# Shaping a minibinder against a Gemmiger helix-turn-helix protein

The target was a sigma factor-like helix-turn-helix DNA-binding protein from Gemmiger: MDRTQREQTEEKIQWLSRYRKALRRQQLLAMDLEQARGMVLCHAPAVDGMPRASGHSDRTGRAAERLMRAETRCAAAAADTHRIRSEVQWSISTVFDPTQRELLRRRYLLGQTLTEISEQMHLEYRWVRRLHRKAVLRAVTELPPAS

The starting design was a 94-residue minibinder: SKILKILKKIEKIVKKYIKNKKILKEAIKELKEKKKEVKKPNFDKKEGKKLIKEILRLSLNVVIKSGLSNEKIDKFFDEVYEEIFKLKAEVEKL

The predicted pose of the binder on its target:
Amino acid sequence: MDRTQREQTEEKIQWLSRYRKALRRQQLLAMDLEQARGMVLCHAPAVDGMPRASGHSDRTGRAAERLMRAETRCAAAAADTHRIRSEVQWSISTVFDPTQRELLRRRYLLGQTLTEISEQMHLEYRWVRRLHRKAVLRAVTELPPAS
Amino acid sequence: SKILKILKKIEKIVKKYIKNKKILKEAIKELKEKKKEVKKPNFDKKEGKKLIKEILRLSLNVVIKSGLSNEKIDKFFDEVYEEIFKLKAEVEKL
Repeated sequence: MDRTQREQTEEKIQWLSRYRKALRRQQLLAMDLEQARGMVLCHAPAVDGMPRASGHSDRTGRAAERLMRAETRCAAAAADTHRIRSEVQWSISTVFDPTQRELLRRRYLLGQTLTEISEQMHLEYRWVRRLHRKAVLRAVTELPPAS
Repeated sequence: SKILKILKKIEKIVKKYIKNKKILKEAIKELKEKKKEVKKPNFDKKEGKKLIKEILRLSLNVVIKSGLSNEKIDKFFDEVYEEIFKLKAEVEKL
């Protein structure tokens, strides 16, 4: 009875949560990028004037490669995040009720907690919990097939 | 017909937001085909429900391909879905 609907609700919550998860992954990759930029600065050609054989060239080359990979991963993550946000917004838009749509936007795009939503929308917390469950079940979380 | 007016409005909304010429051309072509189908005398509630699904698909596809900002995506969906809900109401009358 309620187990199947509870499982469907959890699956839809996981699907709708993809945007905030993608943002967090993007933030982590941005931190990796900043670390990679710092490594390039630390491995710039030495100013001490002492030649180094292949060791110096290998370290500079490896730092440059790490930087390029970090840049590529960040760009890919940004594109993924933008696509996922479009999909989540599309799903939210399938919900007819404007109050339910606003709740879903606050929850799954803005990342507000149900407590924050209760405060911001001036709704009683238990009502917000019930609206959230209804809104999640009504959102279409299956992408339309290609024609 | 009211359904045809809704499709014309959706076309205007797509033109307003979608600037990529290739994406726009493809979307307009699809919408023109749907307008032709709506004009056929055999257009019924079953065909209307199919149209709604096709407009839902089109709205997502143009946004994903277009590279719009998040702000423009949100405004686009707000405007299009207002028309989609009207479309659903009109299809129920068939």

The site spanned target residues H82 to F96, together with R101 and the tail around P144. From binder helix 3, L56 made a backbone hydrogen bond to target W90, while R57 and L60 reached the tail. Binder L68, in the following loop, met target H82, and helix 4 ran alongside target R85, Q89, W90 and F96.

All structures and outcomes here came from computational prediction, with nothing measured in an experiment. Each variant was made from, and compared with, the best binder so far, called the parent.

## Helix 3 and the surroundings of target W90

Variant 1 combined R to L at position 57 with L to F at position 60, and predicted affinity decreased sharply. In the parent, R57 lay against target P144 and S147, and L60 sat among target E87, W90 and P144. The variant could not be placed reliably, so crowding by the larger ring was only a possibility.

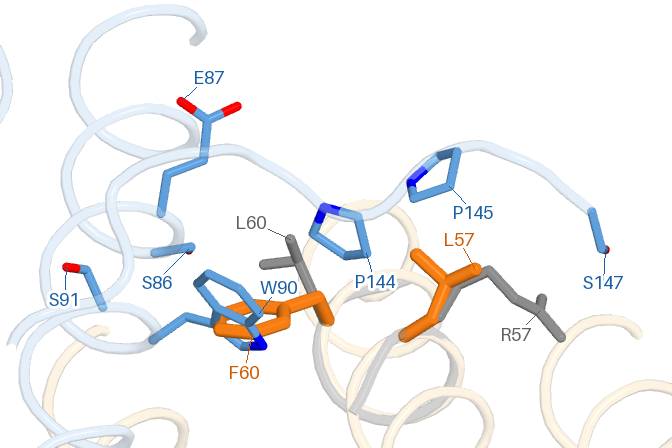
R to L at 57 and L to F at 60, overlaid on the parent's pose, with old side chains gray, new ones orange and target residues, including W90 and P144, blue. Only one of the repeated predictions is pictured each time, with dashes for its possible hydrogen bonds; the text goes by what most predictions agree on, which may be fewer bonds.

Variant 2 paired L to S at position 60 with I to V at position 64. Computed binding went down steeply, leaving no dependable model of the complex. Binder I64 had only grazed target S86 and E87, so losing the nonpolar packing of L60 seemed the likelier cause.

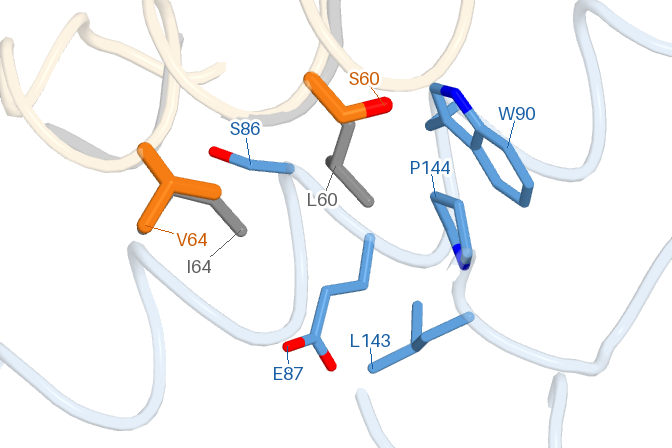
L to S at 60 and I to V at 64, overlaid on the parent's pose near target S86, E87 and W90.

Variant 3, R to N at position 57, was predicted to impair binding severely. No convincing binding mode emerged. Asparagine was probably too short to replace the long arginine side chain against target P144 and S147.

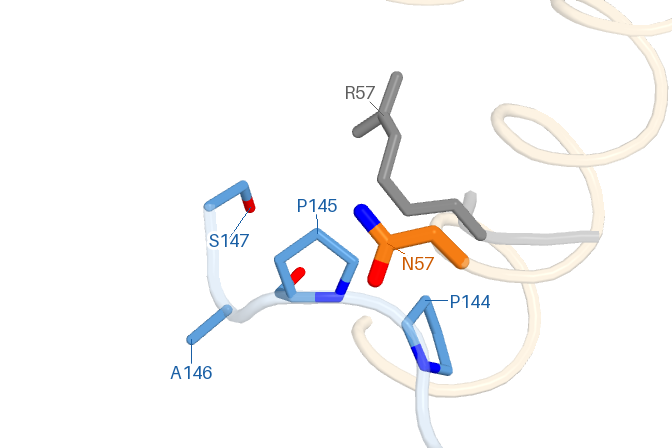
R to N at 57, beside target P144 to S147.

In variant 4, S to H at position 59 accompanied Y to I at position 81, and the modelled interface deteriorated badly. Binder S59 had skimmed target W90, while Y81 had hydrogen-bonded to it and covered target W90, S93 and T94. Either mutation could have disturbed the fit around this tryptophan, but the new arrangement was uncertain.

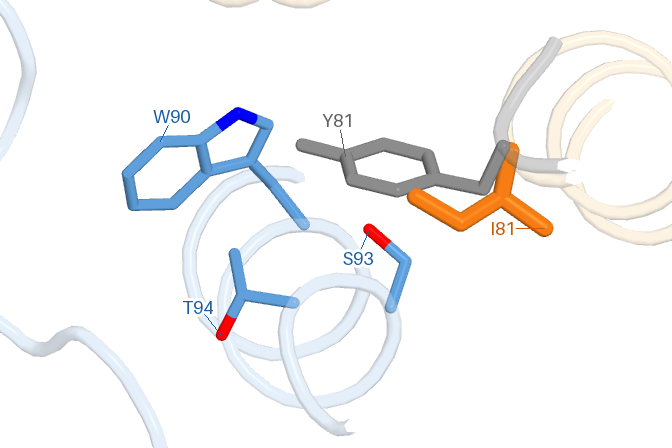
Y to I at 81, with target W90, S93 and T94.

## The connecting loop and helix 4

Variant 5 carried L to A at position 68 and F to N at position 85, a pair expected to hurt binding. Binder A68 kept the backbone hydrogen bond to target H82, N85 still met target F96, and L56 gained packing against target W90. A small polar amide may have been a poor partner for an aromatic ring, although the lost leucine could also have mattered.

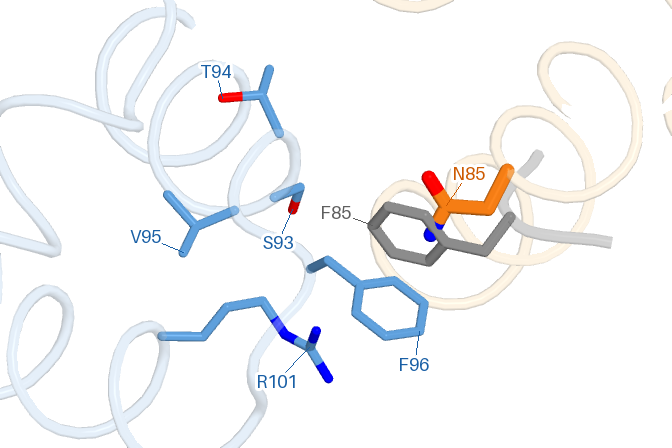
F to N at 85, near target T94, V95 and F96.

With variant 6, I to L at position 64, predicted affinity increased. Both residues brushed target S86 and E87, and leucine also lightly touched target R83. Its different branching perhaps suited this edge, though such faint contacts explained little. This variant became the parent.

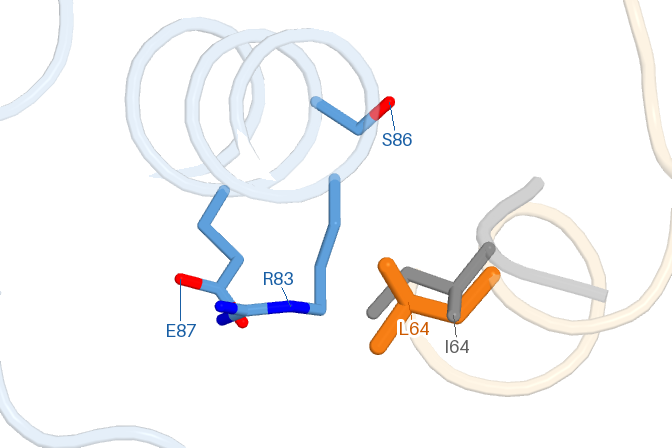
I to L at 64, with target R83, S86 and E87.

Variant 7 joined L to A at position 68 with I to L at position 73, and computed binding fell a long way. The parent's L68 had made a backbone hydrogen bond to target H82, and I73 had grazed target H82 and S86. Without a reliable structure the cause stayed open, though both variants containing A68 fared poorly, suggesting that leucine supported the loop.

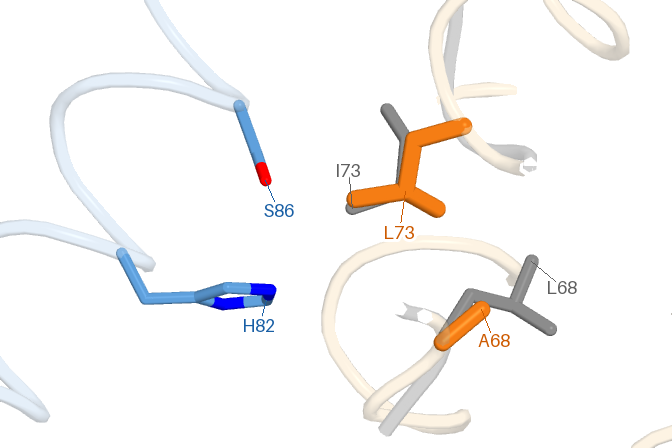
L to A at 68 and I to L at 73, near target H82 and S86.

Variant 8, D to E at position 74 plus F to M at position 77, was expected to hurt binding greatly. Binder D74 had formed a salt bridge with target R85 and touched target Q89, while F77 had rested on target Q89 and W90. Glutamate's extra length might have misaligned the charge pair, but no trustworthy complex was available to separate the effects.

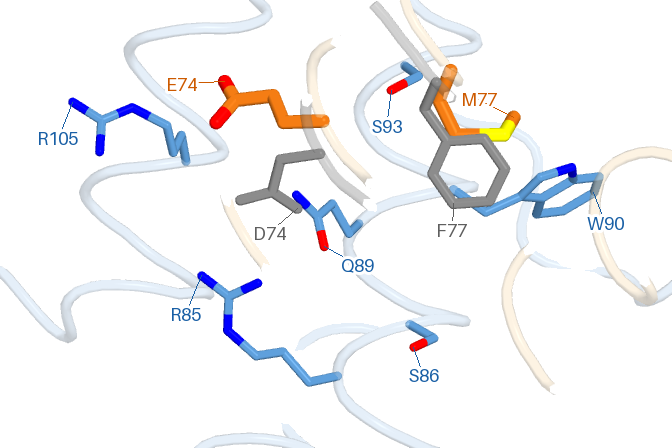
D to E at 74 and F to M at 77, with target R85, Q89 and W90.

Variant 9 changed K to L at position 65, and predicted affinity decreased. Neither residue contacted the target consistently, so the contacts offered no explanation. A nonpolar side chain may have suited this loop position poorly.

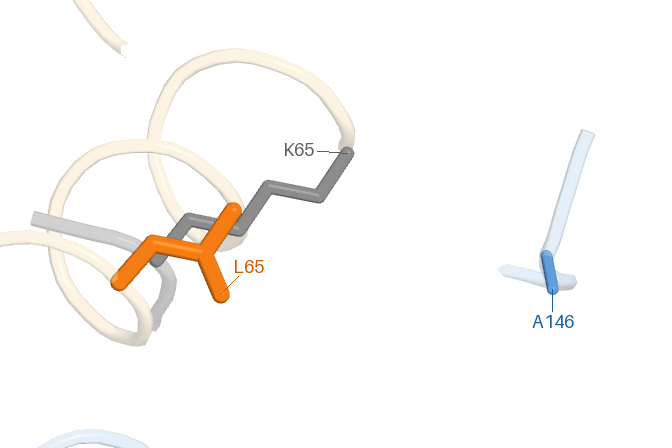
K to L at 65, with target A146.

In variant 10, with N to G at position 70 and F to Y at position 85, the modelled interface deteriorated drastically. Binder N70 had hydrogen-bonded to target H82 and leaned on target R85, while F85 had met target T94 and F96. Glycine might have loosened helix 4, or the added hydroxyl might have fitted badly; the variant's placement was too uncertain to tell.

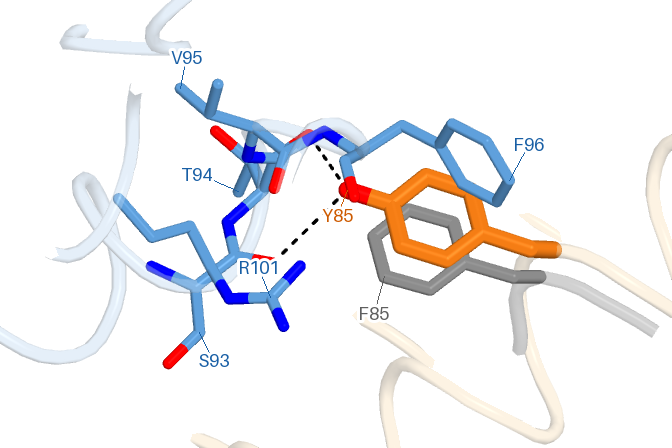
F to Y at 85, near target T94, V95 and F96.

## Both helices along target H82 to F96

Variant 11 introduced L to Q at position 56 and D to E at position 78, which together were predicted to improve binding. Binder Q56 retained the backbone hydrogen bond to target W90, and neither acid at 78 held a steady contact. The contacts did not explain the gain, though glutamate generally favors helices more than aspartate does. Both mutations were carried forward.

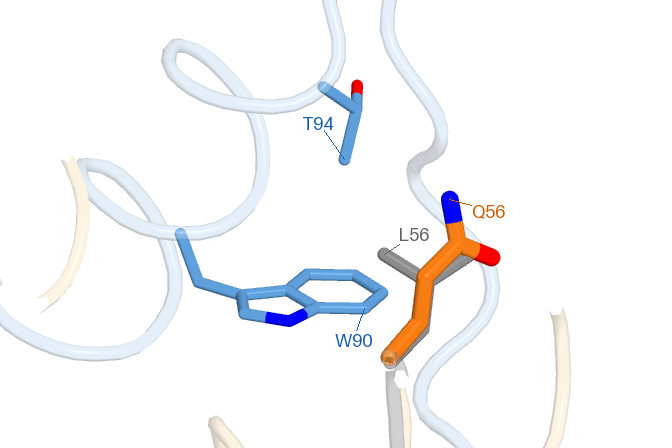
L to Q at 56, with target W90 and T94.

Variant 12 combined N to S at position 70 with I to L at position 73, and computed binding went down. Binder S70 still touched target R85 but lacked the hydrogen bond to target H82. That loss may have outweighed the new packing of L73 against target S86 and Q89, and of L64 against target R83.

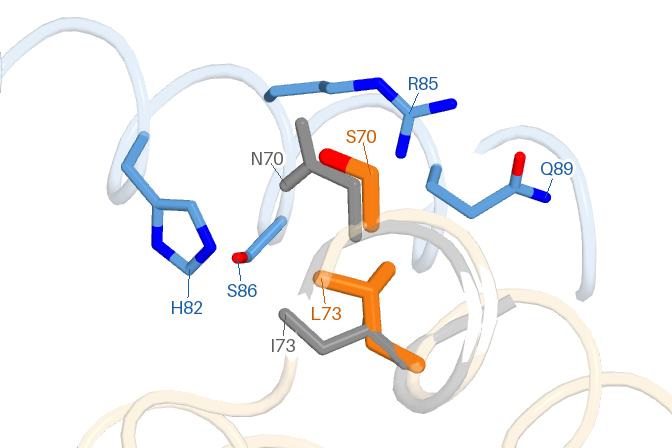
N to S at 70 and I to L at 73, with target H82, R85, S86 and Q89.

Variant 13, F to Q at position 77 with Y to H at position 81, left predicted affinity essentially unchanged. Both positions lost contact with target W90, but Q77 stayed against target Q89, and H81 against target S93 and T94. Their tryptophan contacts thus appeared dispensable in this combination. The parent was retained.

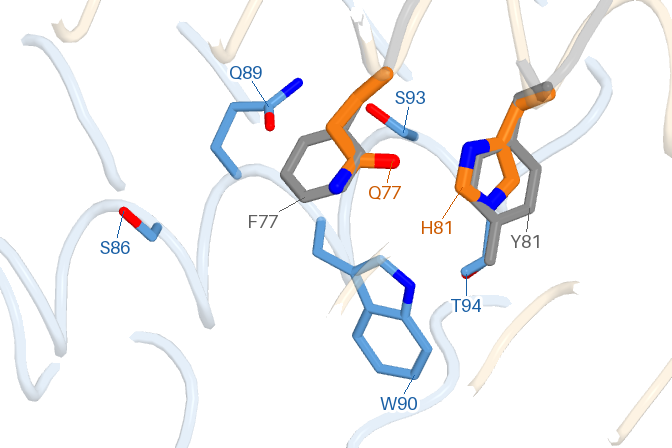
F to Q at 77 and Y to H at 81, with target Q89, W90, S93 and T94.

Variant 14 paired N to W at position 70 with F to M at position 77 and was predicted to impair binding. Binder W70 kept a hydrogen bond to target H82 and spread over target Y19, T81, H82 and R85, while L64 settled against target R83. Binder M77 held target W90 but lost target Q89. Either that loss or the bulk at 70 could have offset the added contacts.

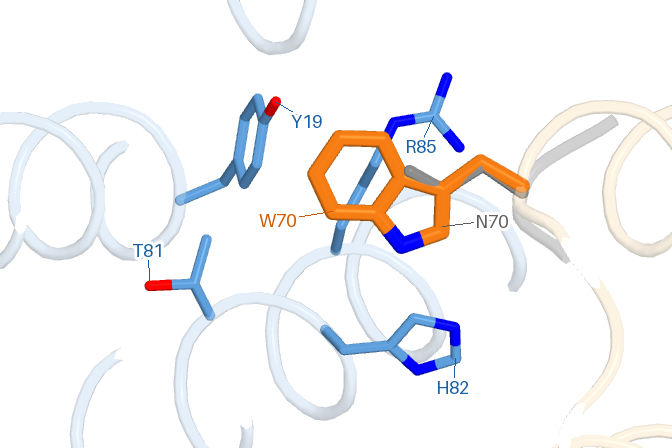
N to W at 70, among target Y19, T81, H82 and R85.

In variant 15, K to G at position 65 accompanied Y to F at position 81, and the modelled interface improved. Binder F81 traded the hydrogen bond to target W90 for packing against it, while keeping target S93 and T94. Binder G65 made no lasting contact but may have eased the loop's turn. Neither mutation was tested alone, and both passed into the parent.

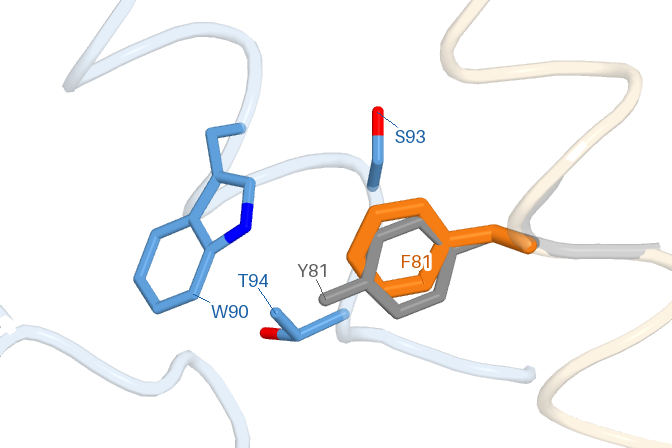
Y to F at 81, with target W90, S93 and T94.

Variant 16 carried L to A at position 60 and F to Y at position 81, and predicted affinity decreased greatly. Binder A60 touched target W90 but no longer reached target E87 or P144, while Y81 regained its hydrogen bond to target W90. Elsewhere, binder I73 gained packing with target S86, and F85 lost target V95. Because earlier parents had tolerated tyrosine, the shortened side chain at 60 was the likelier cause.

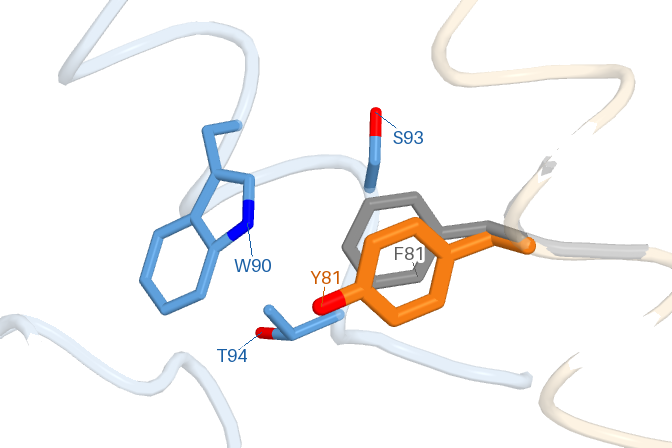
F to Y at 81, with target W90, S93 and T94.

## The whole interface

The best design was variant 15: SKILKILKKIEKIVKKYIKNKKILKEAIKELKEKKKEVKKPNFDKKEGKKLIKEIQRLSLNVVLGSGLSNEKIDKFFEEVFEEIFKLKAEVEKL

Its computed binding was far above that of the starting design. It carried L to Q at position 56, I to L at 64, K to G at 65, D to E at 78 and Y to F at 81.

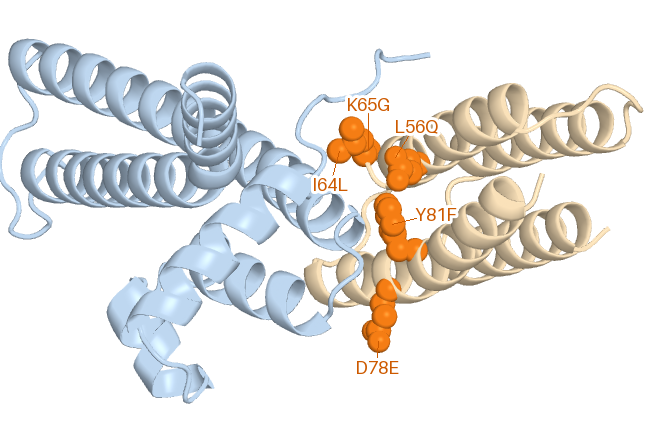
The final complex, with the target pale blue, the binder pale orange and side chains differing from the start as orange spheres.

The predictions favored a binder that surrounded target W90, with hydrogen bonds from S59 and the backbone at 56, and packing from L60, F77 and F81. Binder R57 and L60 also reached target P144, apparently needing a long side chain and a medium-sized nonpolar one, respectively. At one end of the site, the favored polar contacts joined binder N70 and the backbone at 68 to target H82, and acidic D74 to target R85. At the other, aromatic binder F85 covered target T94, V95 and F96. The loop fared best with L64, G65 and L68, and polar Q77 and H81 were tolerated together.

The predictions argued against asparagine at 57 and leucine at 65. Less directly, since these mutations came in pairs, they also discouraged replacing binder L60, L68, N70, I73, D74 or F85, or using histidine at 59, methionine at 77 or isoleucine at 81.